Side-chain changes in a minibinder against an L,D-TPase catalytic domain-containing protein

An arginine on a strand of the target, a bacterial L,D-TPase catalytic domain-containing protein, was the most distinctive residue of the site: in the starting model, aromatic rings of an 85-residue helical minibinder gathered around it. The site continued across neighbouring strands and loops to the target's largely nonpolar N-terminal helix. All structures and binding changes described here were computed, not measured.

Target sequence: MNAVLVVLCLFRFGQSPSAAAQVEPPRRIVITQHNFTLRLFKGDSLEKSYPVAVGKNAGDKERVGDCRTPVGAFYISQIQDARAWTHDFNDGKGIIKGAYGPWFLRLYTGADKTRSGKAWTGIGIHGTHAPESIGTAATEGCIRLRNSDLQDLKSRVKVGMPVIIE

Starting binder sequence: GLSKKEKRLIDFAAVVIRALQIQLGIKSPEELIKLLETDPEFKKAVKKQLIAYGYGAKKIKSMSDEEFDKFLEYVIERIKEKLKQ

Predicted complex (target, then binder):
Amino acid sequence: MNAVLVVLCLFRFGQSPSAAAQVEPPRRIVITQHNFTLRLFKGDSLEKSYPVAVGKNAGDKERVGDCRTPVGAFYISQIQDARAWTHDFNDGKGIIKGAYGPWFLRLYTGADKTRSGKAWTGIGIHGTHAPESIGTAATEGCIRLRNSDLQDLKSRVKVGMPVIIE
Amino acid sequence: GLSKKEKRLIDFAAVVIRALQIQLGIKSPEELIKLLETDPEFKKAVKKQLIAYGYGAKKIKSMSDEEFDKFLEYVIERIKEKLKQ
């Protein structure tokens, strides 16, 4: 919680602002698909930069299954343990354990509906069993990091953190 | 109409304000919108929070109270649009 938010909470709820809390600028994530990069900012300052994989097809997501990553402003709505999750990529290799790595940072994309009338859900930032895909347009629409990078990012984020995808 | 840069700033502000709802324990988006529309101290705190993020901060910091109120009207409409979808 940054200094502005701490002062508002303390003042508005009758708490003393003299508590010597150390307050940091708020964080946000910016994902730039063009150069396959996730940047974590703290206020104006770049804190970390990670290579990512993004959706196979360029452009803002228009429908379920279009392999596009949605463009816009979102926030982390859930942080989920994904170690036991599996996925079938429909490539003849069957069900892949560890396809999401250790964590799934779920994004709130609203109830945005596809042209078919189905809302897209299941967009998030997660790990991978295929680290060779990092730095490429390889996903069905989610954002992948190497598992070690995802662990590091997870230690720095929390539910409610803004995520911009451009 | 609004420029791409203005639309991005409105989208960012909408997300920050929804994040504040979660952080402050505001029970519903309707209650959040009511505070944005009716509570001058909440509006001032929102402006300070937006500036603290650093994204578009120079633009937001330069806004008069009237300009910021108009900006918030766009932001509230964006929040409502996302909720209907």

Each step changed the parent, meaning the best binder design up to that point.

1. In the V15F/K48R variant, predicted binding was far weaker than in the parent. Binder V15, on the first helix, had rested against target A73, F74, Y75 and P162, and binder K48, on the third, against target V4. The variant could not be placed reliably. A phenyl ring may have been too large for the valine's space, but the two changes were not tested apart. Both were discarded.

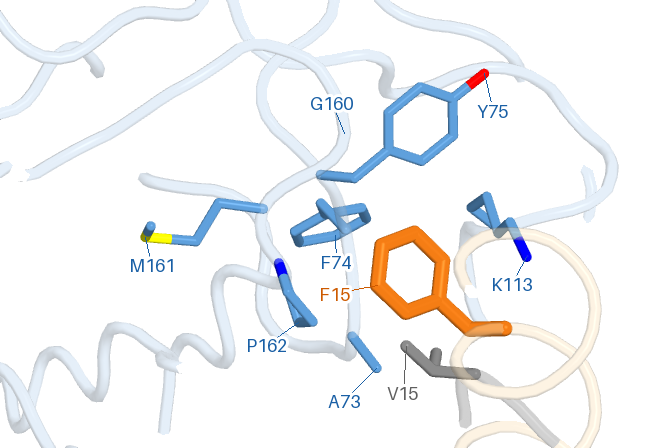
V15F beside target A73, F74, Y75 and P162, with the old side chain in gray, the new one in orange and target residues in blue. The close-ups each come from a single predicted structure, whose polar contacts are dashed; the text counts only contacts that most of the models share.

2. K48L left the predicted interaction essentially undisturbed. The leucine gave up the lysine's contact with target V4 and only grazed target L10, which suggested that neither that contact nor the positive charge contributed much. The parent was kept.

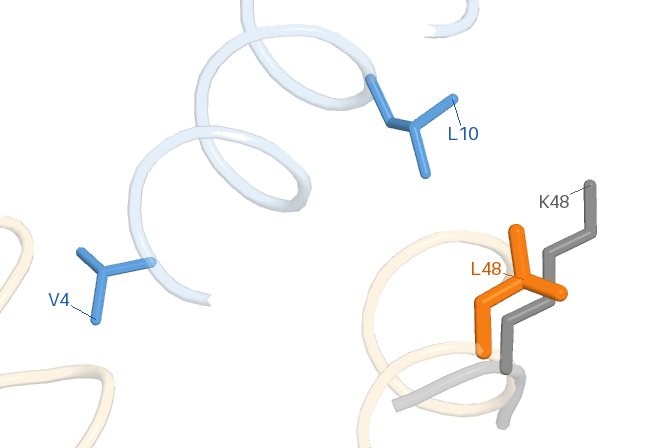
K48L with target V4 and L10.

3. A45S yielded a binder predicted to be about equivalent to the parent. Binder A45, on the third helix, had lain against target L8. The more polar serine found no lasting partner and the binder shifted on the target, apparently at little cost. The change was not adopted.

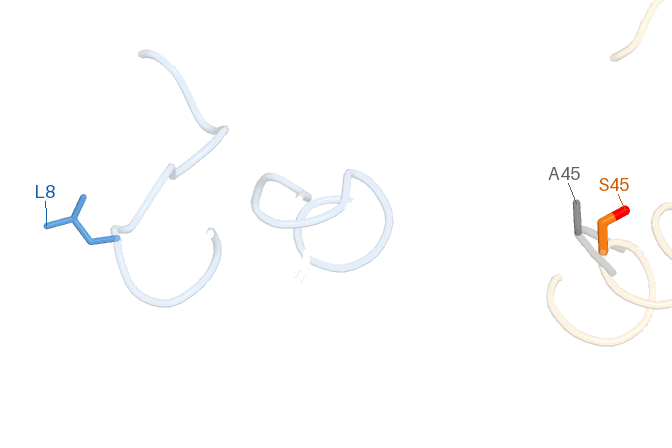
A45S with target L8.

4. Of the parent and the Y53A/K82I variant, the better predicted binder was the parent, by far. Binder Y53, on the third helix, had covered target P26, R27, R28 and P162 and made a backbone hydrogen bond to R28. Binder K82, on the fifth helix, had only skimmed the target around A73 and A111. No dependable arrangement emerged for the variant, which was dropped. Removal of the ring was the likelier cause, although this step did not isolate it.

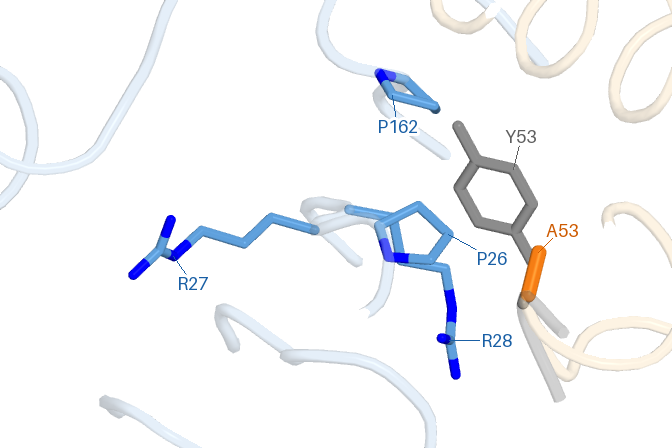
Y53A with target P26, R27, R28 and P162.

5. With L24W/K48L, predicted binding moved steeply downward. Binder L24, on the first helix, had touched target L5, and binder K48 target V4; afterwards the complex had no well-defined structure. Since K48L alone had been neutral, suspicion fell on the tryptophan, perhaps too bulky to lie against the target's helix. The parent remained.

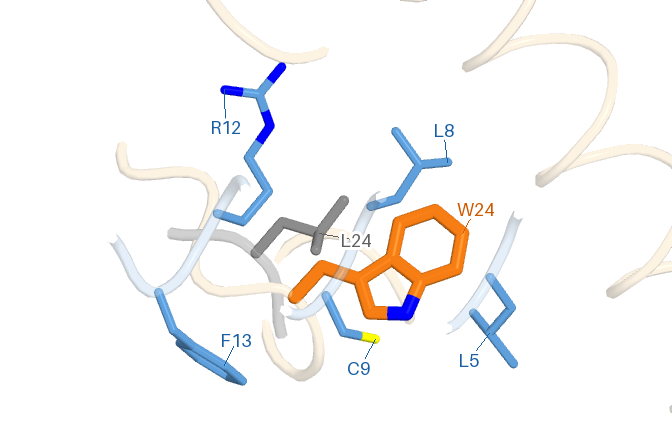
L24W with target L5, L8, C9, R12 and F13.

6. In the Y53R variant, the modelled association was far weaker than in the parent. The tyrosine's fit against target P26, R27, R28 and P162 gave way to an uncertain placement of the whole binder. Arginine probably failed to replace the flat ring against the prolines, and it would also bring positive charge near the target's arginines. The change was rejected.

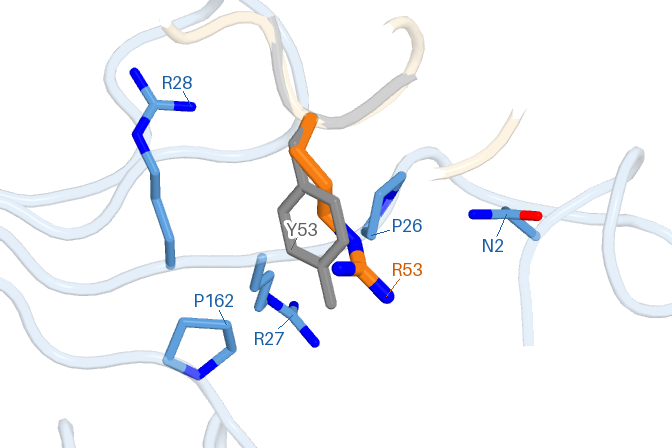
Y53R, overlaid on the parent's pose, with target P26, R27, R28 and P162.

7. After L24I/Y53F, the computed interaction was about as strong as before. Binder I24 met target L8 and C9 instead of L5. Binder F53 no longer leaned on target R28, but kept the backbone hydrogen bond to it and the contacts with target P26, R27 and P162. Binder V16, A19 and L20 picked up target P162, Y75 and L8, respectively. The tyrosine's hydroxyl thus seemed dispensable, unless these gains masked its loss. Neither change was carried forward.

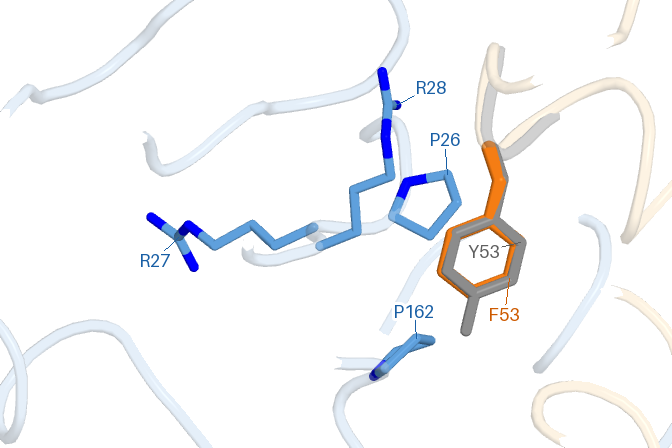
Y53F with target P26, R27, R28 and P162.

8. L35K/Q85E gave a binder expected to match the parent. On the binder's second helix, L35 had brushed target R12, whereas the lysine held no persistent contact. At the binder's C-terminus, the glutamate kept a faint contact with target A111 and added one with K113. Both positions were probably too peripheral for the new charges to count, and the parent stood.

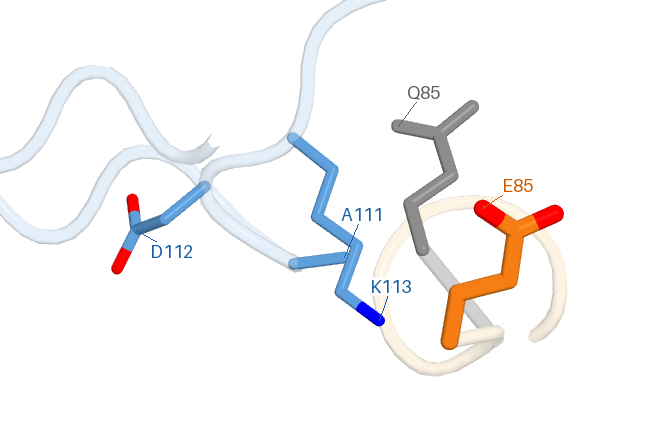
Q85E with target A111, D112 and K113.

9. Between the parent and the F12Y variant, the prediction strongly favored the parent. Binder F12, on the first helix, had pressed against target R28 and I164; the tyrosine retained only I164. Binder V15 also lost target P162 and binder Y53 its packing against target R28, while binder L24 gained target L8. The added hydroxyl plausibly lacked room or a polar partner and disturbed the surrounding fit. Phenylalanine stayed.

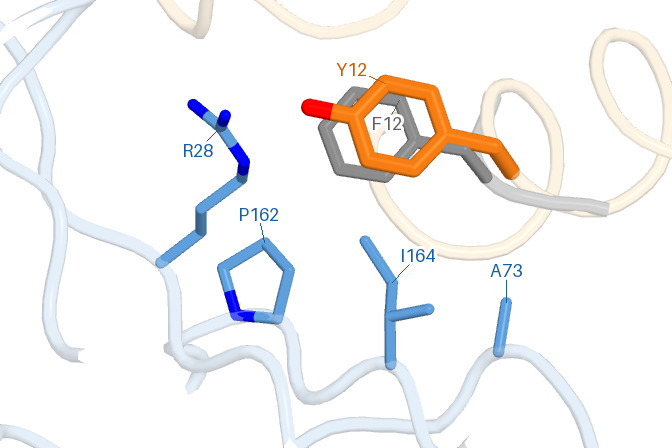
F12Y with target R28, A73, P162 and I164.

10. With A45G/K48A, predicted binding moved in neither direction. Binder G45 kept only a trace of the alanine's contact with target L8, and binder A48 no longer reached target V4. Trimming both side chains without penalty implied that they bore little load in this parent, which was retained.

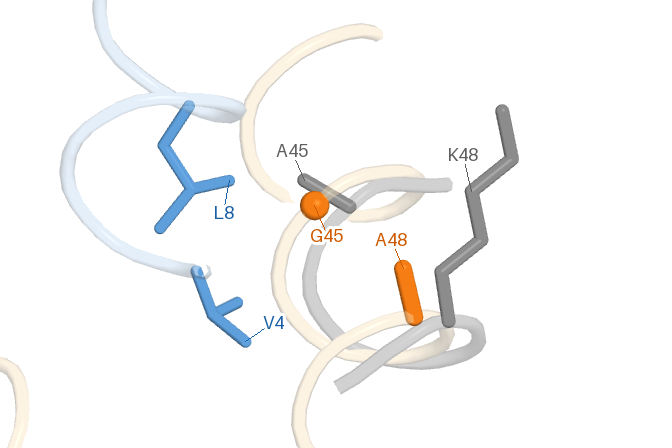
A45G/K48A with target V4 and L8.

11. In the A52Y variant, binding was predicted to be weaker than in the parent. Binder A52, on the third helix, had touched just target P26. The tyrosine spread over target N2, V4, E24, P25 and P26 and hydrogen-bonded to the backbone of target V23, while binder L24 gained target L8. These richer contacts did not explain the decline. The change was set aside.

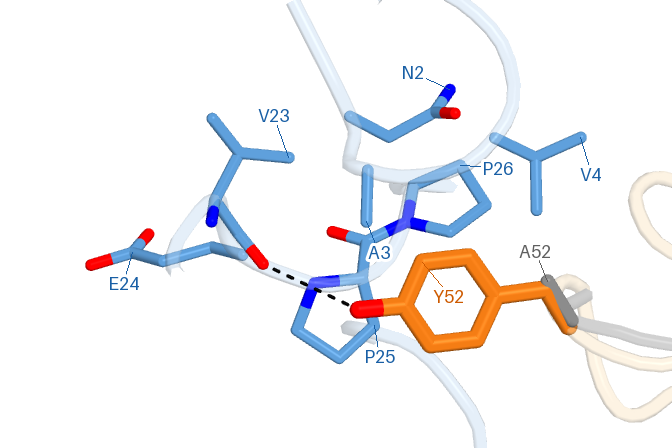
A52Y with target N2, V4, V23, E24, P25 and P26.

12. I22V/Y53V severely undermined the predicted interaction. Binder I22, on the first helix, had adjoined target Y75, and binder Y53 the target patch around P26 and P162, but the variant had no trustworthy position on the target and was abandoned. The share of I22V was unknown; the result nevertheless agreed with the earlier removals of the ring at binder position 53.

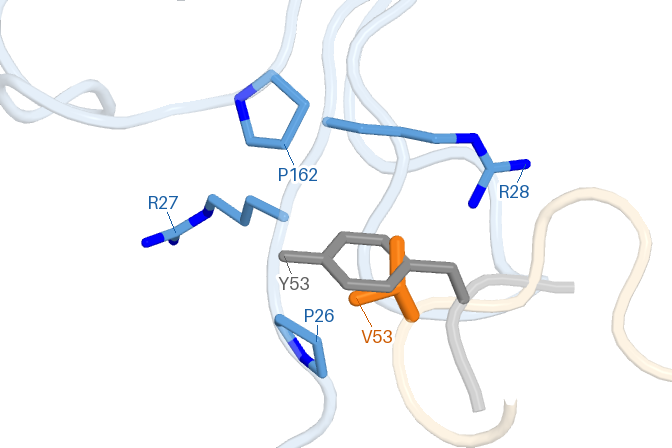
Y53V with target P26, R27, R28 and P162.

13. Q85N produced a binder of about the same computed strength as the parent. The shorter amide lost the glutamine's glancing contact with target A111, again suggesting that the binder's last residue mattered little here. The parent was unchanged.

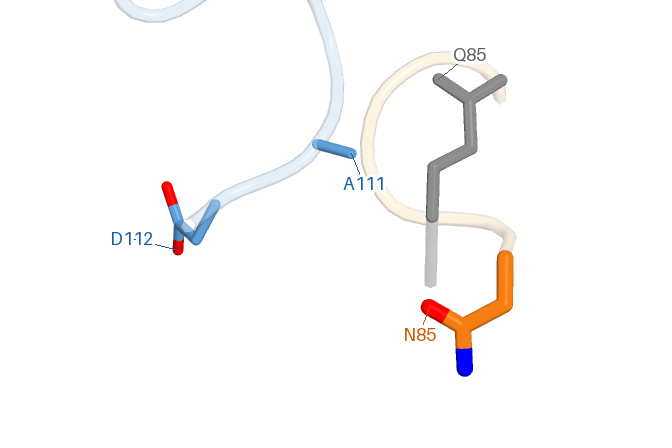
Q85N with target A111 and D112.

14. Of the parent and the I22M/Q49L variant, the better predicted binder was the variant, by a wide margin. Binder M22 lay against target Y75, as the isoleucine had. On the third helix, binder Q49 had only flitted past target N2, V4, L5 and P26, whereas the leucine settled on target A3 and V7. The binder shifted, bringing its L20, Q23 and L24 onto target V7, V4 and L8, respectively, and its Y53 stopped packing against target R28. Exchanging a polar amide for a hydrocarbon probably suited the target's greasy helix, although the flexible methionine may also have helped and neither change was tried alone. The variant became the parent.

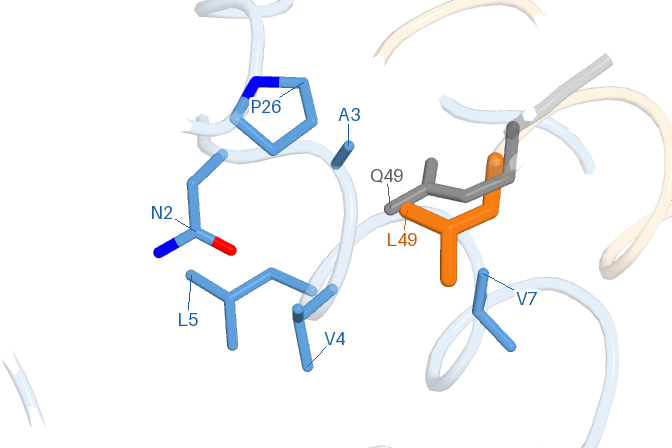
Q49L with target N2, A3, V4, L5, V7 and P26.

15. With F12P/Q85Y, predicted binding fell sharply. In the new parent, binder F12 contacted target R28, P162 and I164, and binder Q85 target K113; the variant could not be located with confidence. Proline both removes the ring and tends to break helices, making it the more probable culprit, though the terminal tyrosine could not be cleared. Neither was kept.

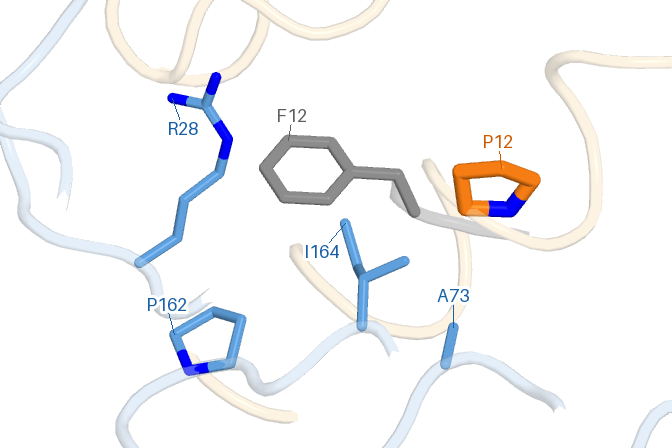
F12P with target R28, A73, P162 and I164.

16. In the A19V variant, predicted binding was stronger than in the parent. The valine, on the binder's first helix, touched target Y75 and G160 just as the alanine had, and a salt bridge appeared between binder R8 and target E166. The larger nonpolar side chain may have filled the same space more snugly, with the new ion pair perhaps contributing. The change was kept.

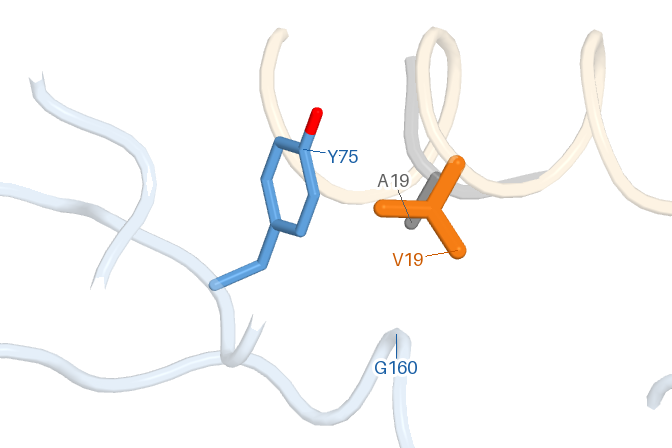
A19V with target Y75 and G160.

The best design overall carried A19V/I22M/Q49L. It was predicted to bind far better than the starting design, and its interface was modelled with confidence.

Final binder sequence: GLSKKEKRLIDFAAVVIRVLQMQLGIKSPEELIKLLETDPEFKKAVKKLLIAYGYGAKKIKSMSDEEFDKFLEYVIERIKEKLKQ

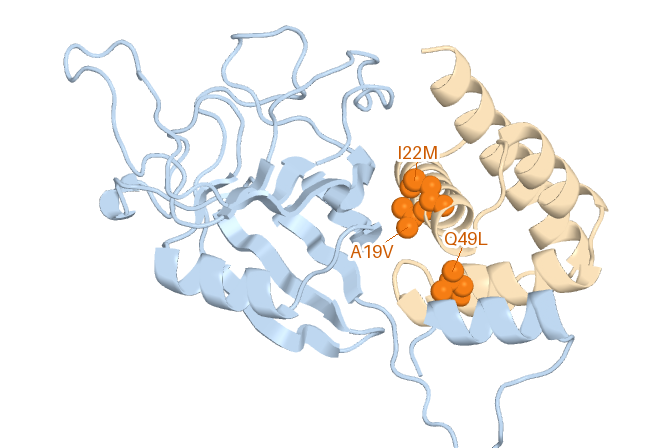
The final complex, with the target in pale blue, the binder in pale orange and the side chains of A19V/I22M/Q49L as orange spheres.

The predictions favored a binder that engaged both the target's strands and its N-terminal helix. Against the strands, this meant phenylalanine at binder position 12, an aromatic ring at 53 (tyrosine or phenylalanine), and compact valines at 15 and 19, with binder R8 pairing with target E166. Against the helix, it meant a nonpolar face including binder L20, L24 and L49, the last favored jointly with binder M22 beside target Y75. In the final model, binder L35 and F42 extended that face to target F11.

The predictions disfavored tyrosine at binder positions 12 and 52 and arginine at 53. On the less certain evidence of paired changes, they also disfavored proline at 12, large rings at 15 and 24, and small side chains at 53. Binder positions 35, 45, 48 and 85 tolerated several substitutions in the starting design but offered no predicted gain.